# Minibinder mutations against an EthD domain-containing protein

The binder covered a stretch of sheet, the helices beside it and an acidic loop on its target, an EthD domain-containing protein from a candidate division KSB1 bacterium. The 94-residue minibinder met this surface mainly through helices 3 and 4. All structures, gains, losses and neutral effects here are computational estimates, not measurements.

Target sequence: MTQQTVASSIQPLHHLYIIRNPGAVARFLENHSAILSSTLIEARRKIESHFGSQSPVILEVMRDPELHDFATLFVYGKTSLSPDEAGKRLRQFDREWFLKQSHAVLELLNFDVEYE

Starting binder, the first parent sequence: MEPIPLDASDEDIERYVAIIEEIARRHENPDGGYDPESAAAALAEIRERFPGMPEDFAESVVDFFVALEGRLSAEQLRFFASRRLGRLLAALAR

A model of the two together, with the target as the first chain:
């Protein structure tokens, strides 16, 4: 009986996400791949369930200028929703999925919307 | 009452988030953390201090402090909140 193959190879994130500053993002993902590779695949599905499947989703590394070695991978869903509606959906996304993630994930990822 | 102006600078946004953090921490239980009553009190004071703030943003900031205090540093929480507030205000200004 053939078991359904779980994708054991890393799916290329390039078809799930638009990547800003790809060198920085690639380096960030290499440094944290054990934590982030499956998380970013799941995150893409959760973004679609809360914001719809058609909006581009963007990856970008951000550094806080006040925290020397602190860097975070920001994940932005582009949206044409009003700020009020996008805010409701982002809060639902936080409570239902993002804030339930492991401490390691929460140190590395943040989610937001980008308004068109 | 101090409404948040839609044209707030990045420095002003950081100041507003620091004020929100101060309010949230004043409502923390004596042993740390929040229960539903203390979280609701923090939210109510934040809304009173910033009456133009969108409701779902204020609630999300409180959700961050309730869920993540003690797990992330205060600076990380302020950075996350500041980025979200800045994008929201820019969108509302359009």
């Amino acid at each position: 009986m053939t078991q359904q193959t779980v994708a054991s190879s890393i799916q290329p994130l390039h078809h799930l996400y638009i990547i800003r500053n790809p060198g920085a993002v690639a380096r960030f993902l290499e440094n944290h791949s054990a934590i982030l590779s499956s998380t970013l695949i799941e995150a893409r599905r959760k973004i679609e369930s809360h914001f719809g499947s058609q909006s581009p989703v963007i990856l970008e590394v951000m550094r806080d200028p006040e925290l020397h070695d602190f860097a975070t991978l920001f994940v932005y869903g582009k949206t044409s929703l009003s700020p009020d509606e996008a805010g409701k959906r982002l809060r639902q996304f936080d409570r239902e999925w993002f804030l339930k993630q492991s401490h390691a994930v929460l140190e590395l990822l943040n989610f937001d919307v980008e308004y068109e | 009452m101090e409404p948040i102006p839609l044209d707030a600078s990045d420095e002003d946004i950081e100041r507003y988030v620091a004020i929100i953090e101060e309010i949230a921490r004043r409502h923390e239980n004596p042993d740390g953390g929040y229960d539903p009553e203390s979280a609701a009190a923090a939210l109510a004071e934040i809304r009173e201090r910033f009456p133009g703030m969108p409701e779902d943003f204020a609630e999300s900031v409180v959700d961050f402090f309730v869920a993540l205090e003690g797990r992330l540093s205060a600076e990380q929480l302020r950075f996350f909140a500041s980025r979200r507030l800045g994008r929201l205000l820019a969108a509302l200004a359009r």

Round 1. Under S60R+E75Y+L88I, interaction with the target was predicted to be strongly disfavoured. Binder Ser60 had grazed target Arg91 and Asp94, while Glu75 and Leu88 had rested on target Leu67 and Pro83, respectively. An arginine near Arg91 may have been repelled, but the variant had no reliable pose in which to check this.

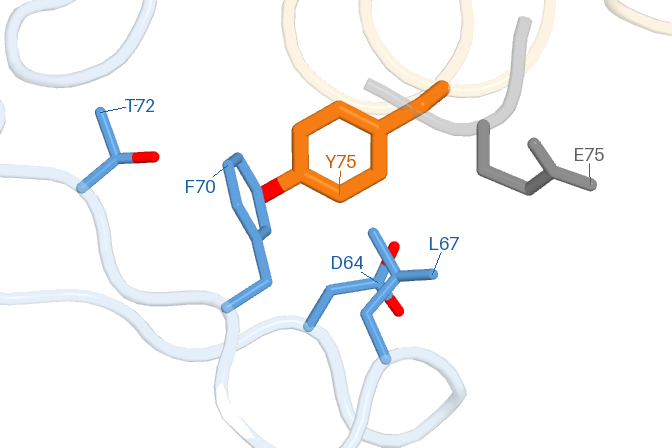
E75Y near target Leu67 and Phe70, with the old side chain gray, the new one orange and target residues blue. Each close-up shows one of several predicted models, with close polar atoms joined by dashes; the text counts only contacts that most of the models share.

Round 2. With F80V+R83A+R94V in the binder, predicted affinity roughly held, and the parent sequence stayed. Val80 kept target Asn110 but lost Thr72, Ala83 still touched target Phe74, and Val94 gave up hydrogen bonds to the target's C-terminal backbone. These large side chains seemed dispensable, although new contacts elsewhere may have compensated.

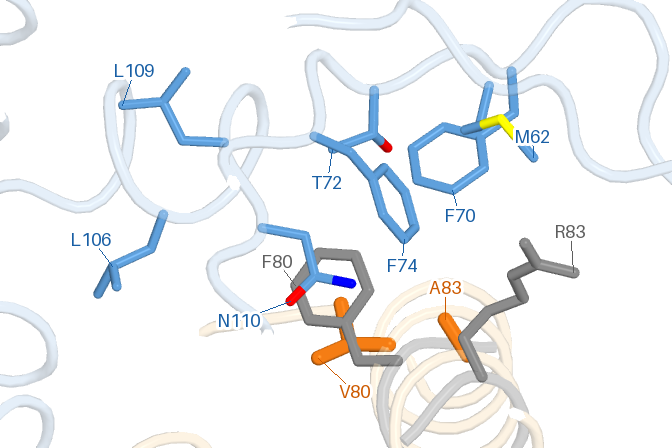
R83A and F80V with target Thr72, Phe74 and Asn110.

Round 3. P54I+E75V+R84L, placed in the parent sequence, shifted modelled binding unfavourably and left the pose uncertain. Binder Pro54 had lacked a steady partner, but Arg84 had formed a salt bridge with target Asp94 and a hydrogen bond to the backbone of target Phe111. Leucine can make neither, a plausible but unisolated cause.

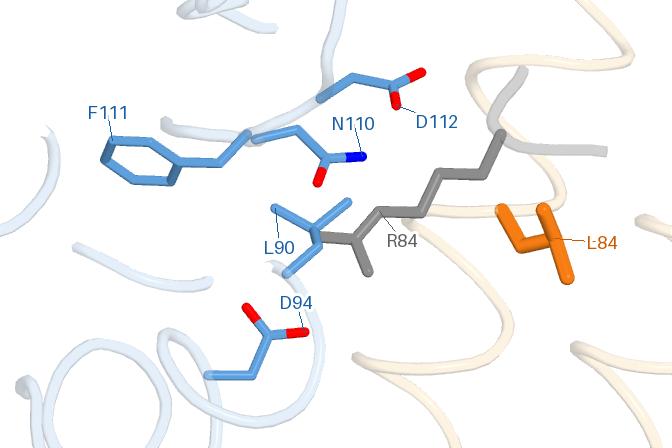
R84L with target Leu90, Asp94 and Phe111.

Round 4. Modelling suggested that, upon R71T+R84M+L88V, the binder lost much of its affinity. No dependable complex emerged. Methionine lacks the charge that Arg84 had offered target Asp94, and the shorter Thr71 and Val88 may have fallen short of target Gln101 and Pro83, respectively.

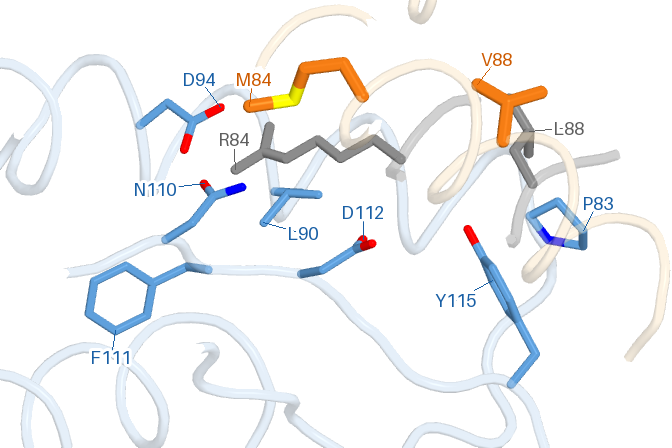
R84M and L88V with target Pro83, Asp94 and Tyr115.

Round 5. With F64Y+Q76E+R94P made, recognition of the target was expected to deteriorate sharply. Binder Phe64 had lain against target Asp94 and Leu99, and Gln76 against target Phe70. The mutations added a hydroxyl and a negative charge at these sites and removed the hydrogen-bond donors of binder Arg94. Without a trustworthy pose, the cause remained open.

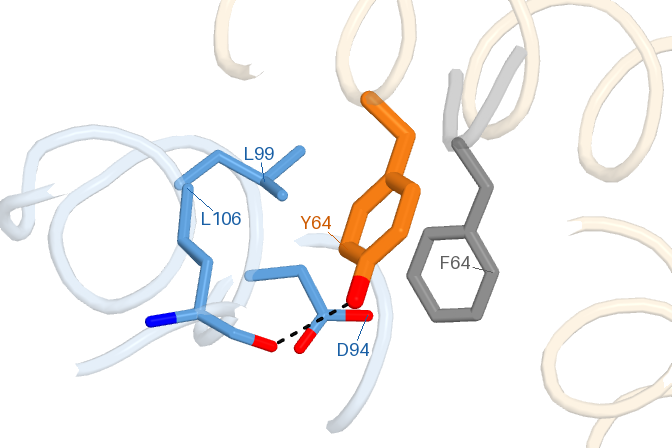
F64Y with target Asp94, Leu99 and Leu106.

Round 6. Under R71M+L72K+R84M, the computed interaction was heavily disfavoured, and the binder could not be placed reliably. Lys72 brought a charge where leucine had met target Leu106 and Glu107. The salt bridge to target Asp94 was again removed, adding to the circumstantial case for binder Arg84.

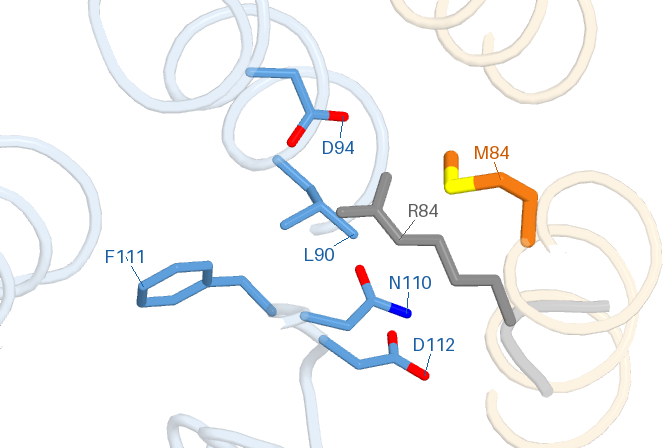
R84M with target Asp94, Phe111 and Asp112.

Round 7. When Q76N+F79W+R87D went into the binder, predicted affinity fell steeply, with no settled pose. Binder Arg87 had paired with target Asp112 and Glu114 and hydrogen-bonded to Tyr76, so aspartate there probably faced repulsion. Tryptophan may also have fitted poorly where binder Phe79 had met target Asp64, Phe70 and Phe74.

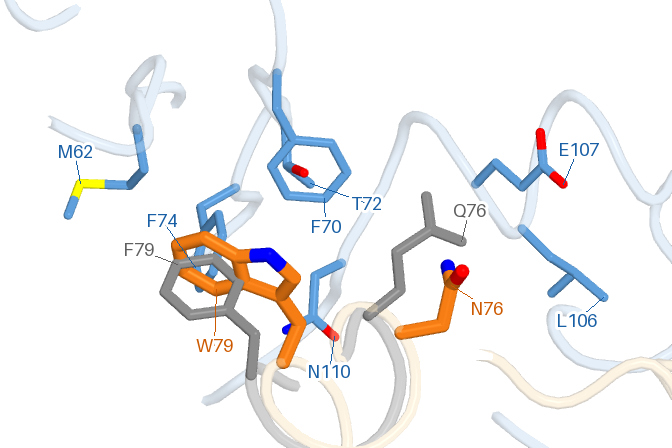
F79W and Q76N with target Phe70, Thr72 and Phe74.

Round 8. E75Q+F79N+R84D, introduced into the parent sequence, shifted modelled binding very unfavourably. The new contacts could not be established. Asn79 removed a ring from the target's aromatic patch, and Asp84 put an acid at the position that had faced target Asp94 and Asp112. Either could have been costly.

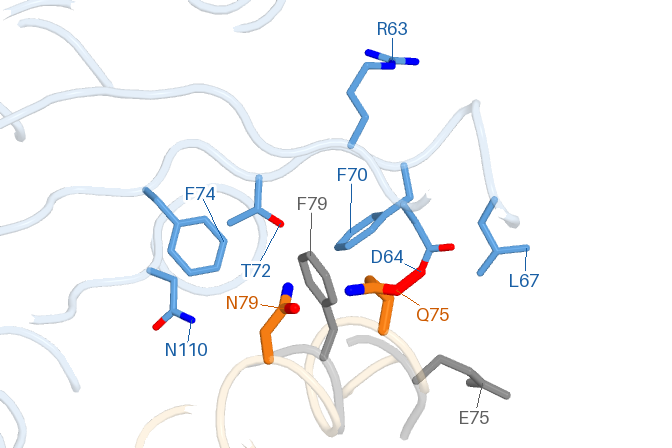
F79N and E75Q with target Leu67, Phe70 and Phe74.

Round 9. Modelling indicated that, upon D63N+F79L+R83P, the binder lost a great deal of affinity. Its placement was unresolved. Asn63 removed the charge that had paired with target Arg91, and Leu79 offered no aromatic face. Since alanine had been tolerated at binder position 83, any harm from proline probably came from distorting helix 4.

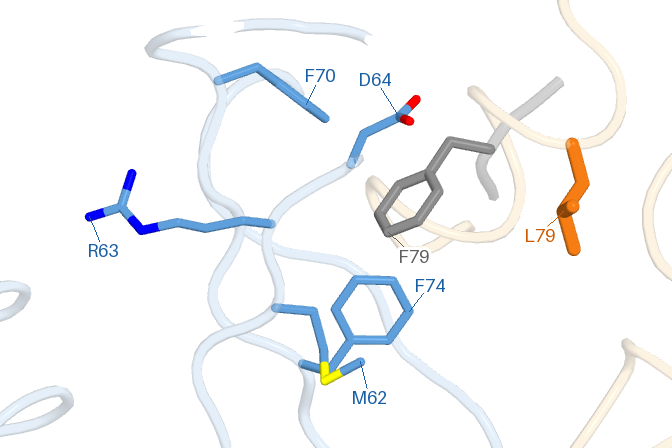
F79L with target Asp64, Phe70 and Phe74.

Round 10. Once L72I+A91E+R94Y was made, predicted recognition deteriorated severely, leaving no credible pose. Binder Ala91 had sat against target Tyr115, where a larger, charged glutamate may have been unwelcome. Ile72 also changed the side-chain branching beside target Leu106 and Glu107, and these effects could not be separated.

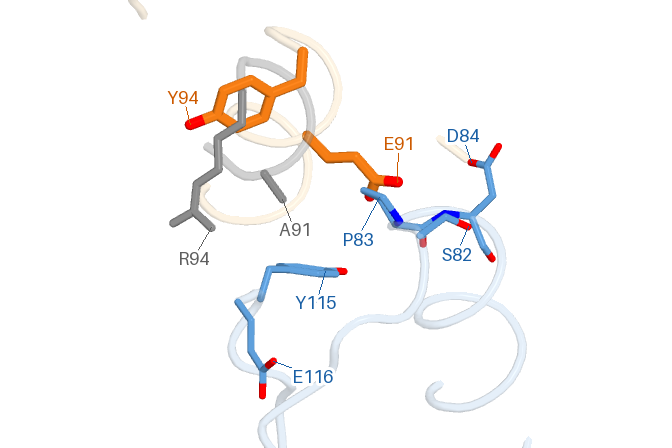
A91E and R94Y with target Pro83, Tyr115 and Glu116.

Round 11. Under E28R+F64Y+L68Y, the modelled interaction was essentially unaffected, and the mutations were not kept. Binder Tyr64 traded packing against target Asp94 and Leu99 for a hydrogen bond to Asn110, while Tyr68 kept target Leu106 but lost Leu99. The polar gain may have offset the lost packing. Binder position 28 had no steady target partner before or after.

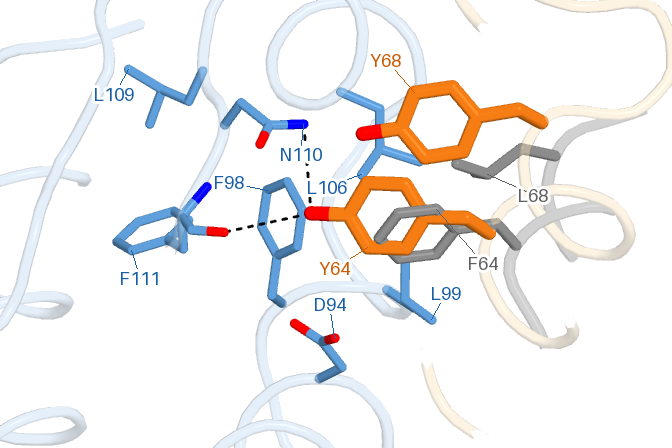
L68Y and F64Y with target Leu99, Leu106 and Asn110.

Round 12. With E59Q+R71I+E75A in the binder, predicted affinity rose greatly, and this variant became the parent sequence. In the loop between helices 3 and 4, Ile71 exchanged hydrogen bonds to target Gln101 and His103 for packing against His103 and Leu106. Gln59 stayed against target Arg91 without the salt bridge, and Ala75 still touched target Leu67. Elsewhere, binder Arg25 paired with target Glu66. Nonpolar contact at position 71 and less negative charge near the target's acidic loop may both have helped, though no mutation was tested alone.

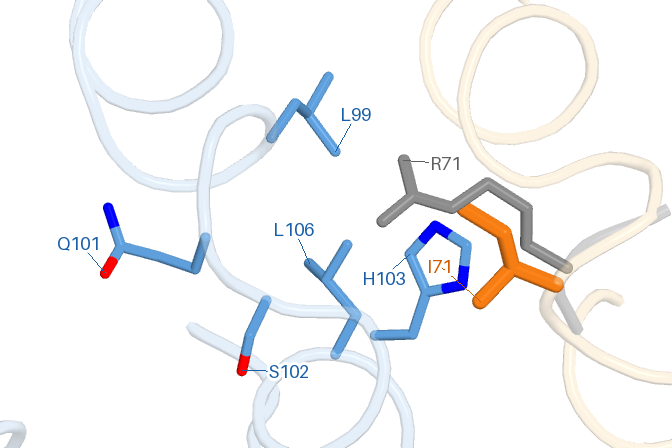
R71I with target Gln101, His103 and Leu106.

Round 13. L72I+F79L+A91I, placed in the new parent sequence, shifted computed binding sharply for the worse and left the pose in doubt. Binder Phe79 had nestled among target Met62, Arg63, Asp64, Phe70 and Phe74, a site that leucine may have underfilled. The branched isoleucines may also have fitted badly beside target Glu107 and Tyr115.

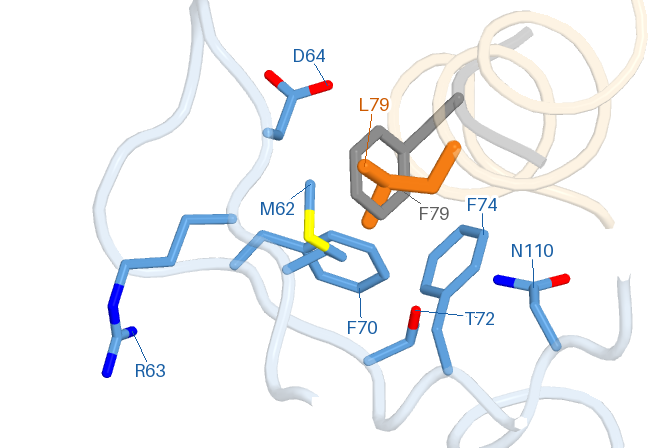
F79L with target Met62, Phe70 and Phe74.

Round 14. Modelling suggested that, upon E21S+F64Y+F65G, the binder gained affinity, and these mutations were carried forward. Ser21 removed a helix 1 charge near target Asp64 and Glu66, plausibly easing repulsion. Binder Tyr64 kept target Phe98 but lost Leu99. Binder position 65 made no steady target contact in either form, though losing its ring may have let helix 3 resettle, as binder Phe57 now reached target Ala86 and Tyr115. The share of each mutation was unknown.

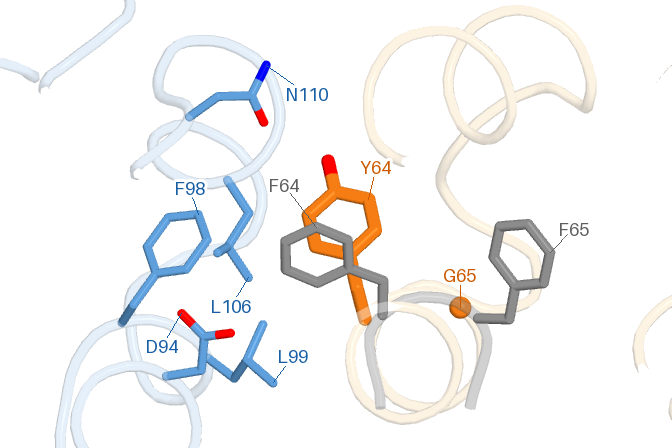
F64Y and F65G with target Phe98 and Leu99.

Round 15. Under L68Y+I71P+A75E, interaction was predicted to be strongly disfavoured. Binder positions 68 and 71 lost their hold on target Leu106 and His103, respectively. Ala75 had lain against target Glu66 and Leu67, whereas Glu75 only brushed Leu67. The salt bridge from binder Arg78 to Glu66 also vanished, consistent with the acidic loop repelling the restored glutamate.

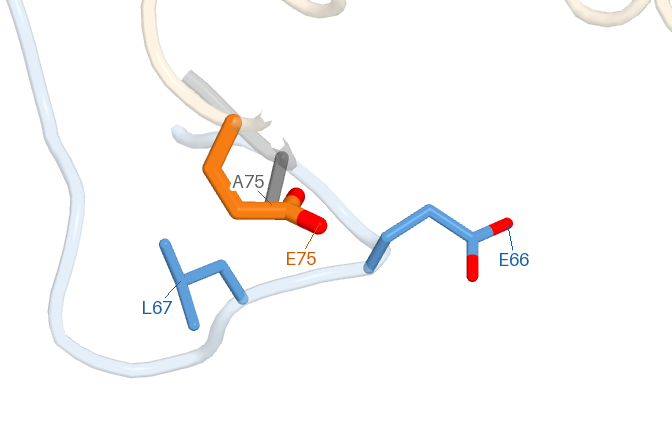
A75E with target Glu66 and Leu67.

Round 16. When R78E+R87M+R94A went into the binder, computed affinity dropped far below that of the parent sequence. Glu78 lost the salt bridge to target Glu66, as did binder Arg25. Met87 still lay against target Tyr76 but could not pair with Glu114. Binder Arg94 had only skimmed the target, so the lost charge pairs were the likelier cause.

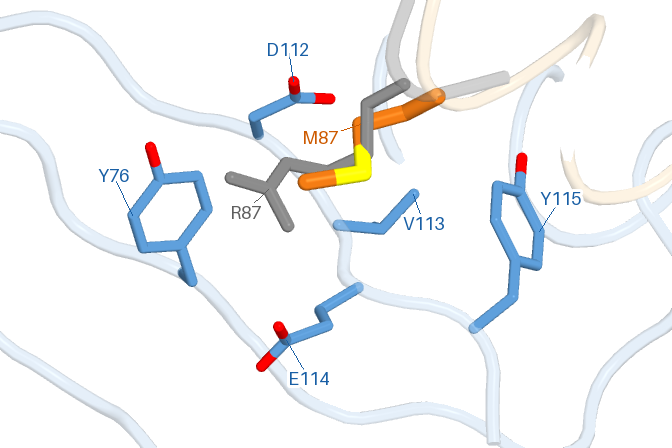
R87M with target Tyr76, Asp112 and Glu114.

The best design came from round 14 and carried E21S+E59Q+F64Y+F65G+R71I+E75A. It was predicted to bind far better than the starting binder, with a confidently modelled interface.

Final sequence: MEPIPLDASDEDIERYVAIISEIARRHENPDGGYDPESAAAALAEIRERFPGMPEDFAQSVVDYGVALEGILSAAQLRFFASRRLGRLLAALAR

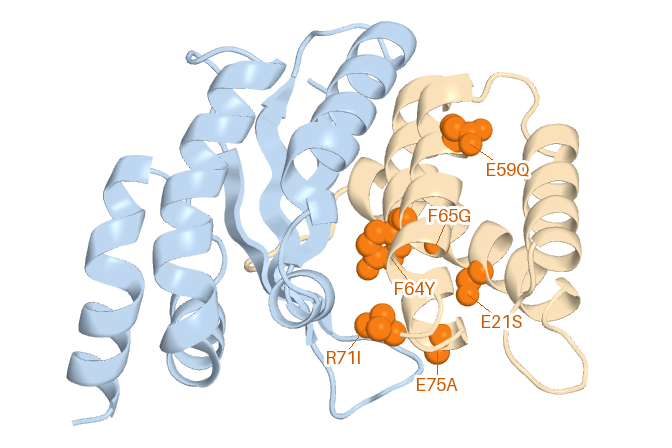
The final complex, with the target pale blue, the binder pale orange and side chains that differ from the start as orange spheres.

The predictions favoured a binder that met the target's acids with arginines: Arg84 at target Asp94, Arg87 at target Glu114, and Arg25 and Arg78 at target Glu66. Binder Asp56 and Asp63 in turn paired with target Arg91. For packing, they favoured Phe79 by target Met62 and Phe74, Leu68 and Ile71 against target Leu106 and His103, and Phe57, Leu88 and a small Ala91 around target Tyr115. Uncharged residues were preferred at binder positions 21 and 75, by the acidic loop.

Because mutations always came in groups, these preferences remain inferences. The predictions argued against replacing binder Phe79 or Arg84, putting acids at positions 75, 78, 87 or 91, and placing proline at 71 or 83.